Target, a DUF2188 domain-containing protein from an unclassified Sphingomonas (possibly a single domain of it): MGQALYYVVSDDGRWKVRHSGADYPYLTRPMALSAAIDAAHSSGSRGHEAEVLVQDEGGAWHTEWAYGRDPYPPED

Starting antibody Fv, numbered sequentially along each chain: VH: DVQLQESGPSLVKPSQTLSLTCSVTGDSIERAGWSWIRKFPGNRLEYMGYVYNEDMIYYNPSLKSRISITRDTSKNQYYLDLNSVTTEDTATYYCANLNFDYWGQGTLVTVSA VL: DIVLTQSPATLSVTPGNSVSLSCRASQSISRLLHWYQQKSHESPRLLIKFASTLFSGIPSRFSGSGSGTDFTLSINSVETEDFGMYFCQQMEEIPVTFGGGTKLEIK

The predicted pose of the binder on its target:
């Protein structure tokens, strides 16, 4: 099984989940993040190495949620 | 420009599957997310879920495994199936885009013996 | 789920007067709140985006304010076409949730 990577991306305040070369717009960052985690959890349940990635202030990507590492649903 | 129209039966018997169609005109459904929302008697609104495709989809946990939302890009339609309905599923059903700036007219579905 | 509590449930007003409608969230939702109008037998109509941004084509007599847990929709000089139901909606988390509504009716 391969990787399933979900990027939470902001482009001029427009939030998207980027996955497998496609962008999925969402109305808000929390919605995009929640959607990415839901999708990653589903992929992980099917045997993929699934992660959600977000950018910090310096533009570096960090794993915000990973299947098998973090609880689902995520804690506040 | 974008218009959404719900269609389907207005009466469904308990234990059956409620099936609705949303027809979208004025834009392709392929690149956007599409939602179902319902309004119960007494004006309570409930978000049911959305579909982008089989990889990016959401169902409200309150509906558990009873709900399925699918699409047919060749017909520019998306669909709601709600299994094992009870009288508590009587509501007006709306389709809407994921940004909630376009809503269908709504269709009343009554679940009654 | 985030609960939105709208008050009052019913608001009676004479056309020409101004009103304010309240929406309170069970936890902070920042400014991730929309306001809708719904008239009898119609779909919801988006009025205000993100607590305070007027949606395209909505009359300027509508305005929104608030952040965190307390939000207000204001209608300056109510017109006869404004009577109906008003709902708030949060987008801080999925599932998105709606308030129970405020009915605006003629006094």
């Amino acid at each position: 099984m391969g990787q399933a990577l979900y990027y939470v991306v902001s482009d001029d305040g427009r939030w998207k989940v980027r996955h497998s070369g496609a962008d999925y717009p969402y109305l808000t960052r929390p919605m995009a993040l929640s959607a990415a985690i839901d999708a990653a959890h589903s992929s992980g349940s099917r045997g993929h190495e699934a992660e959600v990635l977000v950018q910090d202030e310096g533009g570096a990507w960090h794993t915000e949620w990973a299947y098998g590492r973090d609880p689902y649903p995520p804690e506040d | 420009d974008v218009q959404l129209q719900e269609s389907g039966p207005s009466l469904v018997k308990p234990s059956q599957t409620l099936s609705l169609t949303c027809s979208v005109t004025g834009d392709s459904i392929e690149r956007a997310g599409w939602s179902w929302i319902r309004k119960f008697p007494g004006n309570r609104l409930e978000y049911m879920g959305y579909v982008y495709n089989e990889d990016m989809i959401y169902y409200n946990p309150s509906l558990k495994s009873r709900i399925s939302i699918t699409r047919d890009t060749s017909k520019n339609q998306y669909y709601l199936d709600l299994n094992s309905v009870t009288t508590e599923d009587t509501a007006t059903y709306y389709c809407a885009n994921l940004n909630f700036d376009y809503w269908g007219q709504g269709t009343l579905v009554t679940v009654s013996a | 789920d985030i609960v939105l509590t709208q008050s009052p449930a019913t608001l009676s007003v004479t056309p020409g007067n101004s009103v304010s409608l309240s929406c309170r969230a069970s936890q902070s939702i920042s400014r991730l709140l929309h306001w809708y109008q719904q008239k009898s037998h119609e779909s919801p109509r988006l009025l205000i985006k993100f607590a305070s941004t007027l949606f395209s084509g909505i009359p300027s007599r509508f305005s929104g304010s608030g952040s965190g847990t307390d939000f207000t929709l204001s209608i300056n000089s109510v017109e006869t076409e404004d009577f109906g139901m008003y709902f708030c909606q949060q987008m801080e988390e999925i599932p998105v949730t709606f308030g129970g509504g405020t009915k605006l009716e003629i006094k």

The site runs from a target strand (Y24, P25, Y26) through a loop (L27, T28) into a helix (P30, M31, S34, A35, A39). Y6, V17 and R46 lie alongside. The heavy chain mainly faces the strand, the light chain faces the start of the helix, and they meet over L27. Every structure and every effect on binding described here is computed, and none is measured.

Antibody residues are marked heavy or light, and unmarked residues belong to the target. Each trial modifies the incumbent, the best design so far, and is compared with it.

## Trial 1: heavy 50, 52 and 100

The substitutions are heavy Y50Q + Y52S + F100E. In CDR-H2, heavy Y50 packs against Y26 and hydrogen-bonds to it, while heavy Y52 lies along Y24, P25 and Y26 and bonds to the P25 backbone. Heavy F100, in CDR-H3, contacts L27.

Predicted engagement of the target wanes sharply. The pose shifts: heavy Q50 bonds to the P25 backbone, heavy S52 bonds to Y26, and heavy E100 forms a salt bridge with R14. Heavy M56 and L98 stop packing against Y26. The new polar contacts probably cannot repay the loss of so much aromatic surface.

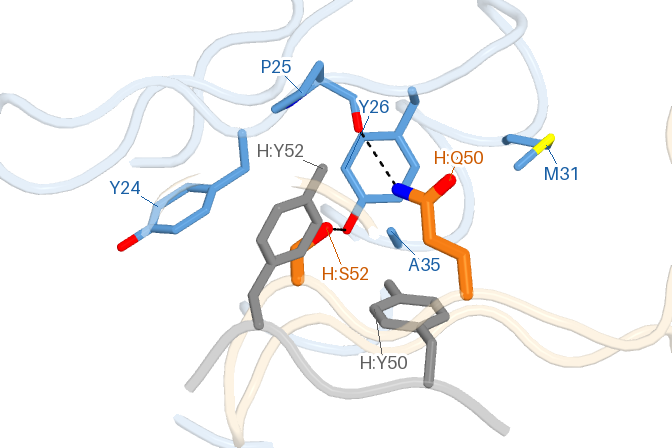
Heavy Y50Q and Y52S near Y24, P25, Y26 and M31, with old side chains gray, new ones orange and target residues blue. In every panel, a dashed line is a polar contact in that particular model; the description keeps to bonds found in a majority of the models.

## Trial 2: light 94

Light I94H changes a CDR-L3 residue that rests against M31 in the helix.

As far as binding the target goes, the substitution is predicted to be beneficial, and the variant becomes the incumbent. Light H94 also rests against M31, so the contacts do not explain the gain. Perhaps a side chain that can both pack and accept water suits this edge of the site.

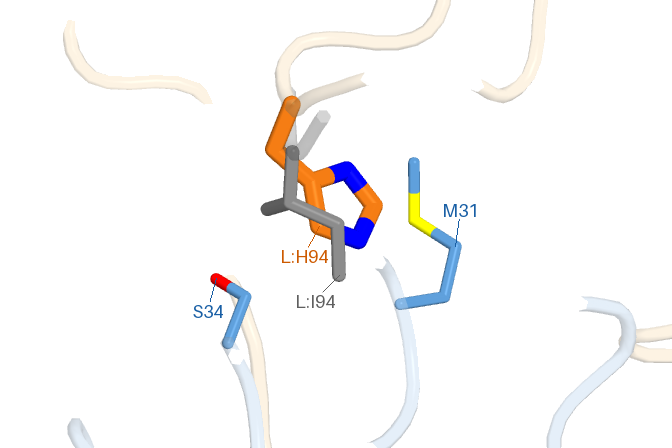
Light I94H beside M31 and S34.

## Trial 3: heavy 50 and 55, light 92

Next come heavy Y50K + D55N + light E92Q. Heavy Y50 holds Y26, heavy D55 in CDR-H2 forms a salt bridge with R46, and light E92 in CDR-L3 only grazes P30 and M31.

With these installed, the antibody is expected to prove a far inferior binder. No reliable pose emerges, so there are no new contacts to read. Putting a charge where a ring meets Y26 and neutralizing the partner of R46 are both plausible costs.

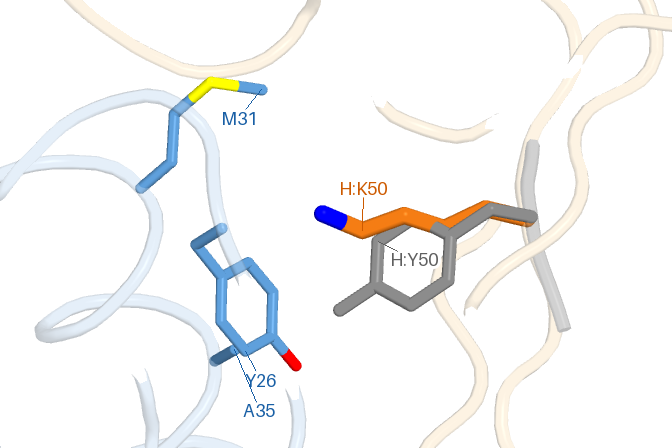
Heavy Y50K near Y26, M31 and A35.

## Trial 4: heavy 98, light 34 and 50

This trial combines heavy L98M + light H34F + F50L. Heavy L98 in CDR-H3 contacts Y26, light H34 in CDR-L1 contacts L27, and light F50 in CDR-L2 covers L27 and T28.

Summary for the set: a predicted improvement, and all three substitutions enter the incumbent. Heavy M98 stays on Y26, light F34 reaches both L27 and T28, and light L50 merely brushes T28. Light 34 appears to take over the loop from light 50, and a nonpolar ring should suit a leucine. The trial cannot credit any one substitution.

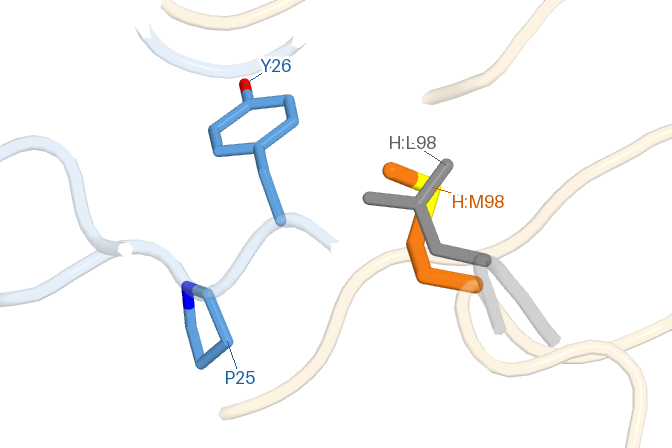
Heavy L98M beside P25 and Y26.

## Trial 5: heavy 29 and 55, light 91

The substitutions are heavy I29V + D55R + light M91V. Heavy I29 in CDR-H1 has no lasting target contact, and heavy D55 pairs with R46. Light M91 in CDR-L3 lies against L27 and T28, with its backbone hydrogen-bonded to T28.

Modelled engagement of the target wanes. Heavy V29 remains uninvolved, while heavy R55 touches Y6 but brings a positive charge close to R46. Light V91 keeps only L27, and the backbone bond to T28 passes to light E92. Light L32 loses P30 and light F34 loses T28. Charge repulsion and looser packing probably both contribute.

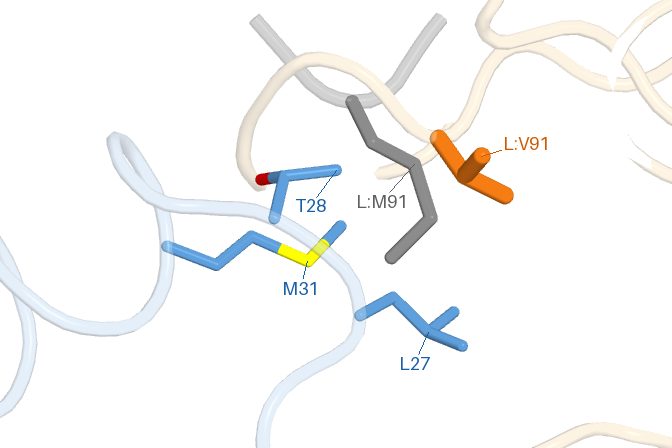
Light M91V near L27, T28 and M31.

## Trial 6: heavy 50, light 34 and 50

Heavy Y50T + light F34Y + L50T alters both chains. Heavy Y50 sits on Y26, light F34 covers L27 and T28, and light L50 skims T28.

For binding, the combination is predicted to be strongly detrimental. The complex has no dependable pose. Threonine is probably too short to stand in for the ring at heavy 50, and the extra hydroxyl at light 34 may fit poorly near L27.

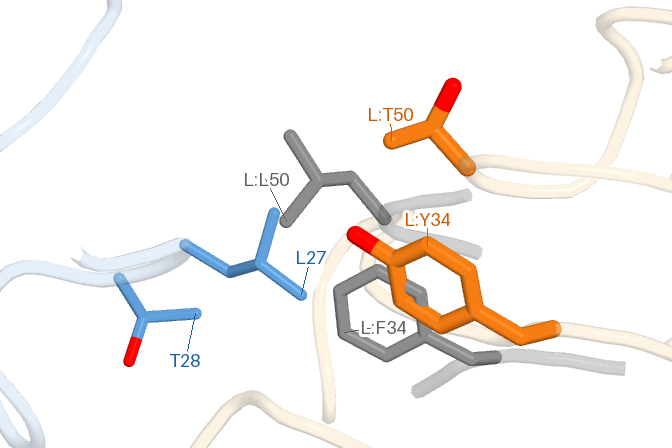
Light F34Y and L50T beside L27 and T28.

## Trial 7: light 94

Light H94K replaces the histidine that lies against M31.

With it installed, the antibody is expected to be an equivalent binder, so light H94 stays. The lysine contacts M31 and S34 and forms a salt bridge with D38. An exposed salt bridge often gains little, because it competes with water and restrains a flexible side chain, and that may be the case here.

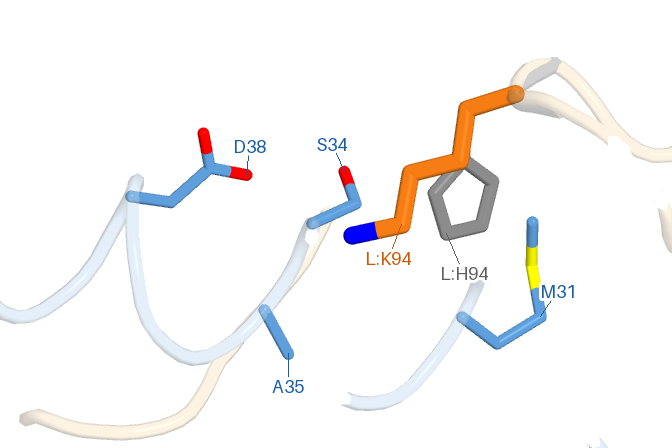
Light H94K near M31, S34, A35 and D38.

## Trial 8: heavy 52, light 91 and 92

The set is heavy Y52D + light M91T + E92M. Heavy Y52 spans Y24 to Y26, light M91 holds L27 and T28, and light E92 sits at the fringe of P30 and M31.

Summary for this set: a large predicted setback. The antibody finds no convincing placement on the target. Short polar residues replace large packing side chains on both strand and loop, which probably weakens both halves of the interface at once.

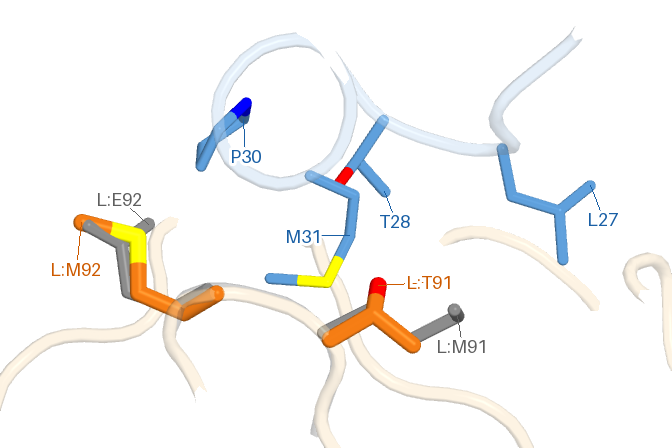
Light M91T and E92M near L27, T28, P30 and M31, with the variant laid onto the earlier design's pose.

## Trial 9: heavy 53 and 98, light 93

Here we make heavy N53S + M98F + light E93D. Heavy N53 in CDR-H2 hydrogen-bonds to Y24, heavy M98 contacts Y26, and light E93 in CDR-L3 lightly touches M31.

Computed engagement falls steeply. Each new residue keeps its predecessor's partner, but heavy F100 loses L27 and light F34 loses T28. A rigid ring at heavy 98 may displace its neighbours, although the other substitutions could share the blame.

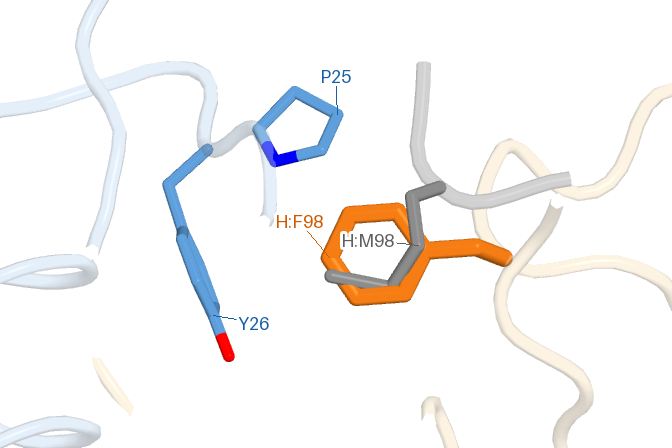
Heavy M98F beside P25 and Y26.

## Trial 10: heavy 52, light 50 and 91

The substitutions are heavy Y52W + light L50D + M91F. Heavy Y52 covers the strand and bonds to the P25 backbone, light L50 grazes T28, and light M91 grips L27 and T28.

Their predicted effect on binding is severely detrimental. Heavy W52 packs against Y24 and P25 but bonds to Y26 instead of the backbone. Light D50 makes no lasting contact, and light F91 trades T28 for M31. Heavy F100 comes off L27 and light F34 off T28. Larger rings seem to disturb the fit around the loop.

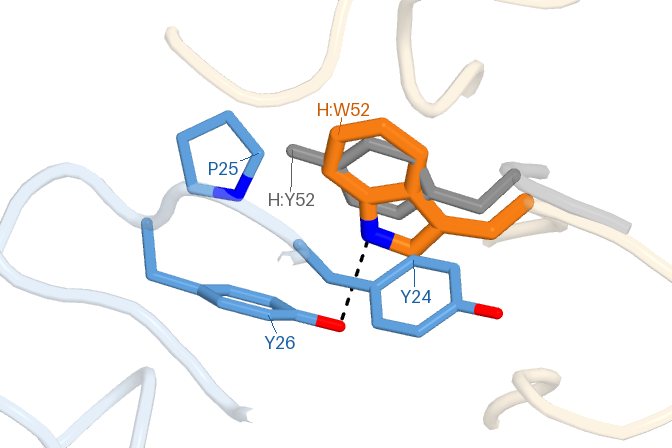
Heavy Y52W against Y24, P25 and Y26.

## Trial 11: heavy 100

Heavy F100L changes the phenylalanine that meets L27.

With leucine installed, the antibody is predicted to be an inferior binder. Heavy L100 has no stable target contact, and light F34 loses T28. Being hydrophobic is apparently not enough: the position probably needs the reach of the ring.

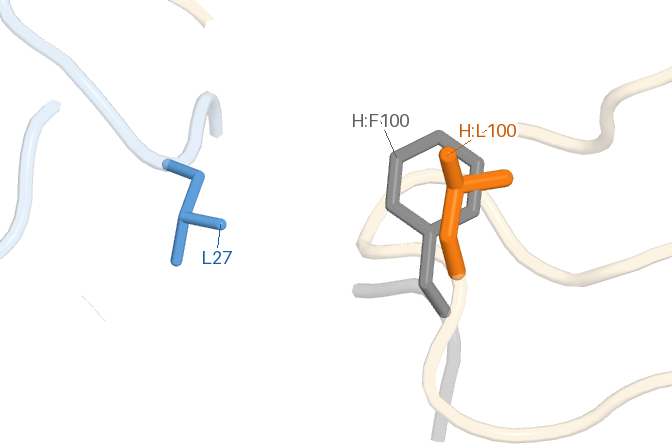
Heavy F100L beside L27.

## Trial 12: heavy 50

Heavy Y50S replaces the tyrosine that packs against and hydrogen-bonds to Y26.

Summary for heavy Y50S: a major computed setback. Serine does not reach the target, and heavy F100 loses L27 too. A hydroxyl without the ring to position it seems of little use. This isolated result suggests that losing heavy Y50 also contributes to trials 1, 3 and 6.

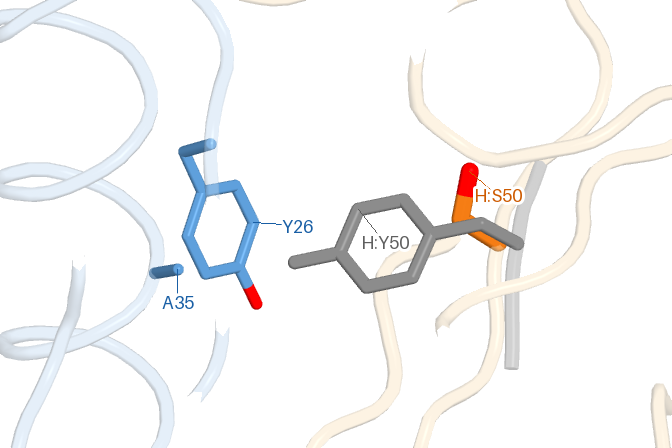
Heavy Y50S near Y26 and A35.

## Trial 13: heavy 50 and 55, light 50

This trial makes heavy Y50N + D55L + light L50P. The old residues respectively hold Y26, pair with R46 and brush T28.

Predicted engagement wanes. Heavy N50 and light P50 have no persistent target contacts. Heavy L55 only skims Y6, H19, A39 and R46, while heavy M56 gains A35. Losing the tyrosine and the salt bridge probably accounts for the decline, though the contacts do not show why it is milder than with heavy Y50S.

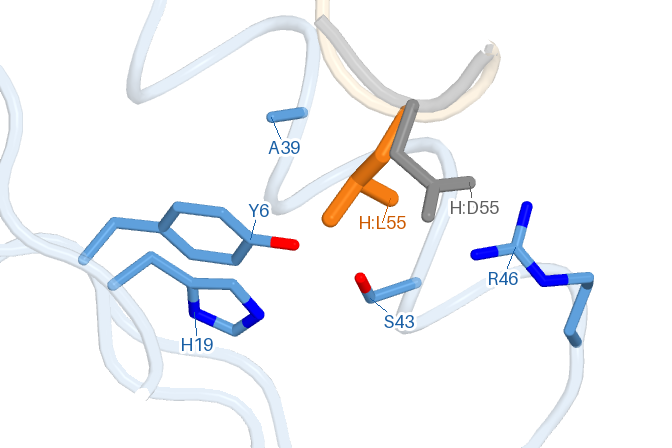
Heavy D55L near Y6, H19, A39, S43 and R46.

## Trial 14: light 91, 93 and 94

Light M91V + E93N + H94I lies wholly in CDR-L3. Light M91 holds L27 and T28, light E93 grazes M31, and light H94 packs against M31.

As far as binding goes, the set is expected to be detrimental. Light V91 keeps L27 and the backbone bond but no longer packs against T28. Light N93 and I94 touch the helix only faintly. As in trial 5, light L32 loses P30 and light F34 loses T28, which points toward the shared valine. Undoing trial 2 probably adds to the cost.

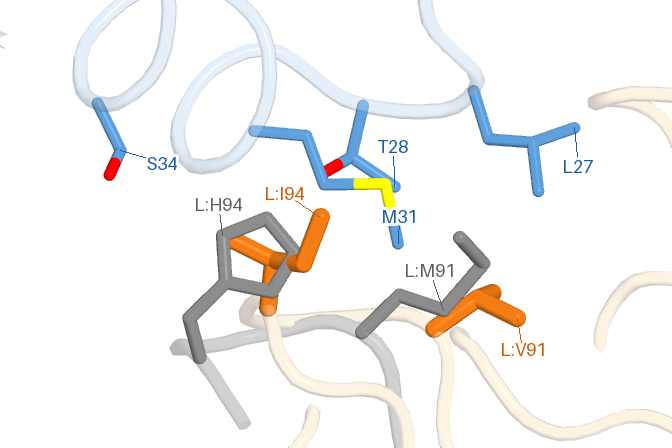
Light M91V and H94I near L27, T28, M31 and S34.

## Trial 15: heavy 98

Heavy M98L restores the starting residue at a position that contacts Y26.

With it installed, the antibody is predicted to be an equivalent binder, and heavy M98 stays. Leucine contacts Y26 as methionine does, so either aliphatic side chain seems to fit. The gain in trial 4 therefore probably comes from one or both light substitutions.

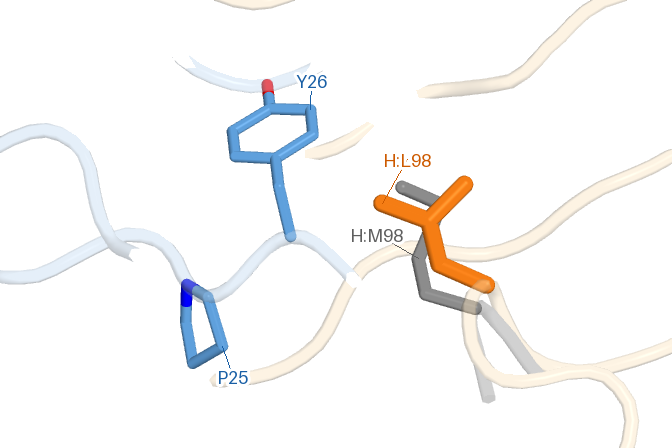
Heavy M98L beside P25 and Y26.

## Trial 16: light 32

Light L32I changes a CDR-L1 residue that bridges T28 and P30.

Summary for light L32I: a predicted setback. Isoleucine keeps T28 but loses P30. It is the same size as leucine but branches nearer the backbone, which probably leaves it badly shaped to reach the proline.

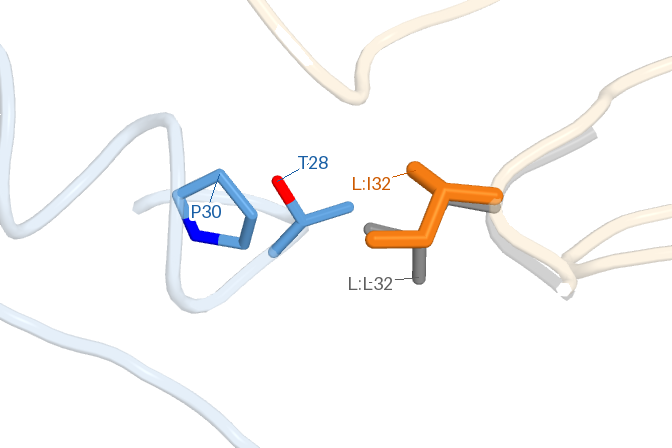
Light L32I beside T28 and P30.

## What the target asks of a binder

The best design is the incumbent from trial 4, carrying heavy L98M + light H34F + F50L + I94H. Its interface is modelled with confidence, and it is predicted to bind far better than the starting antibody.

Final sequences: VH: DVQLQESGPSLVKPSQTLSLTCSVTGDSIERAGWSWIRKFPGNRLEYMGYVYNEDMIYYNPSLKSRISITRDTSKNQYYLDLNSVTTEDTATYYCANMNFDYWGQGTLVTVSA VL: DIVLTQSPATLSVTPGNSVSLSCRASQSISRLLFWYQQKSHESPRLLIKLASTLFSGIPSRFSGSGSGTDFTLSINSVETEDFGMYFCQQMEEHPVTFGGGTKLEIK

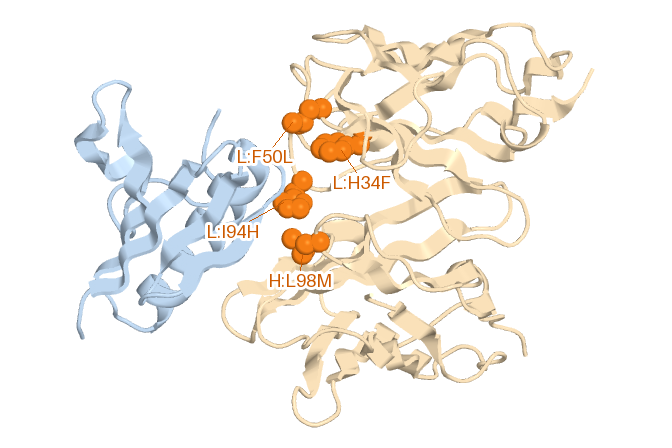
The final complex, with the target pale blue, the antibody pale orange and side chains that differ from the start as orange spheres.

On the strand, the predictions favor tyrosines that both pack and hydrogen-bond: heavy Y50 against Y26 and, on less direct evidence, heavy Y52 along Y24 to Y26. Heavy N53 bonds to Y24, heavy M56 adds nonpolar cover, and either methionine or leucine serves at heavy 98. An acid at heavy 55 complements R46.

Around L27, T28 and P30, they favor closely fitted nonpolar side chains: phenylalanine at heavy 100 and light 34, methionine at light 91 and leucine at light 32. Beside M31, histidine at light 94 is preferred to isoleucine, and lysine does about as well.

The predictions argue against small or charged replacements for the two tyrosines, leucine at heavy 100, and β-branched residues at light 32 or 91. A positive charge facing R46 and extra aromatic bulk at heavy 52, heavy 98 or light 91 also look unfavorable, though these appear only in combinations.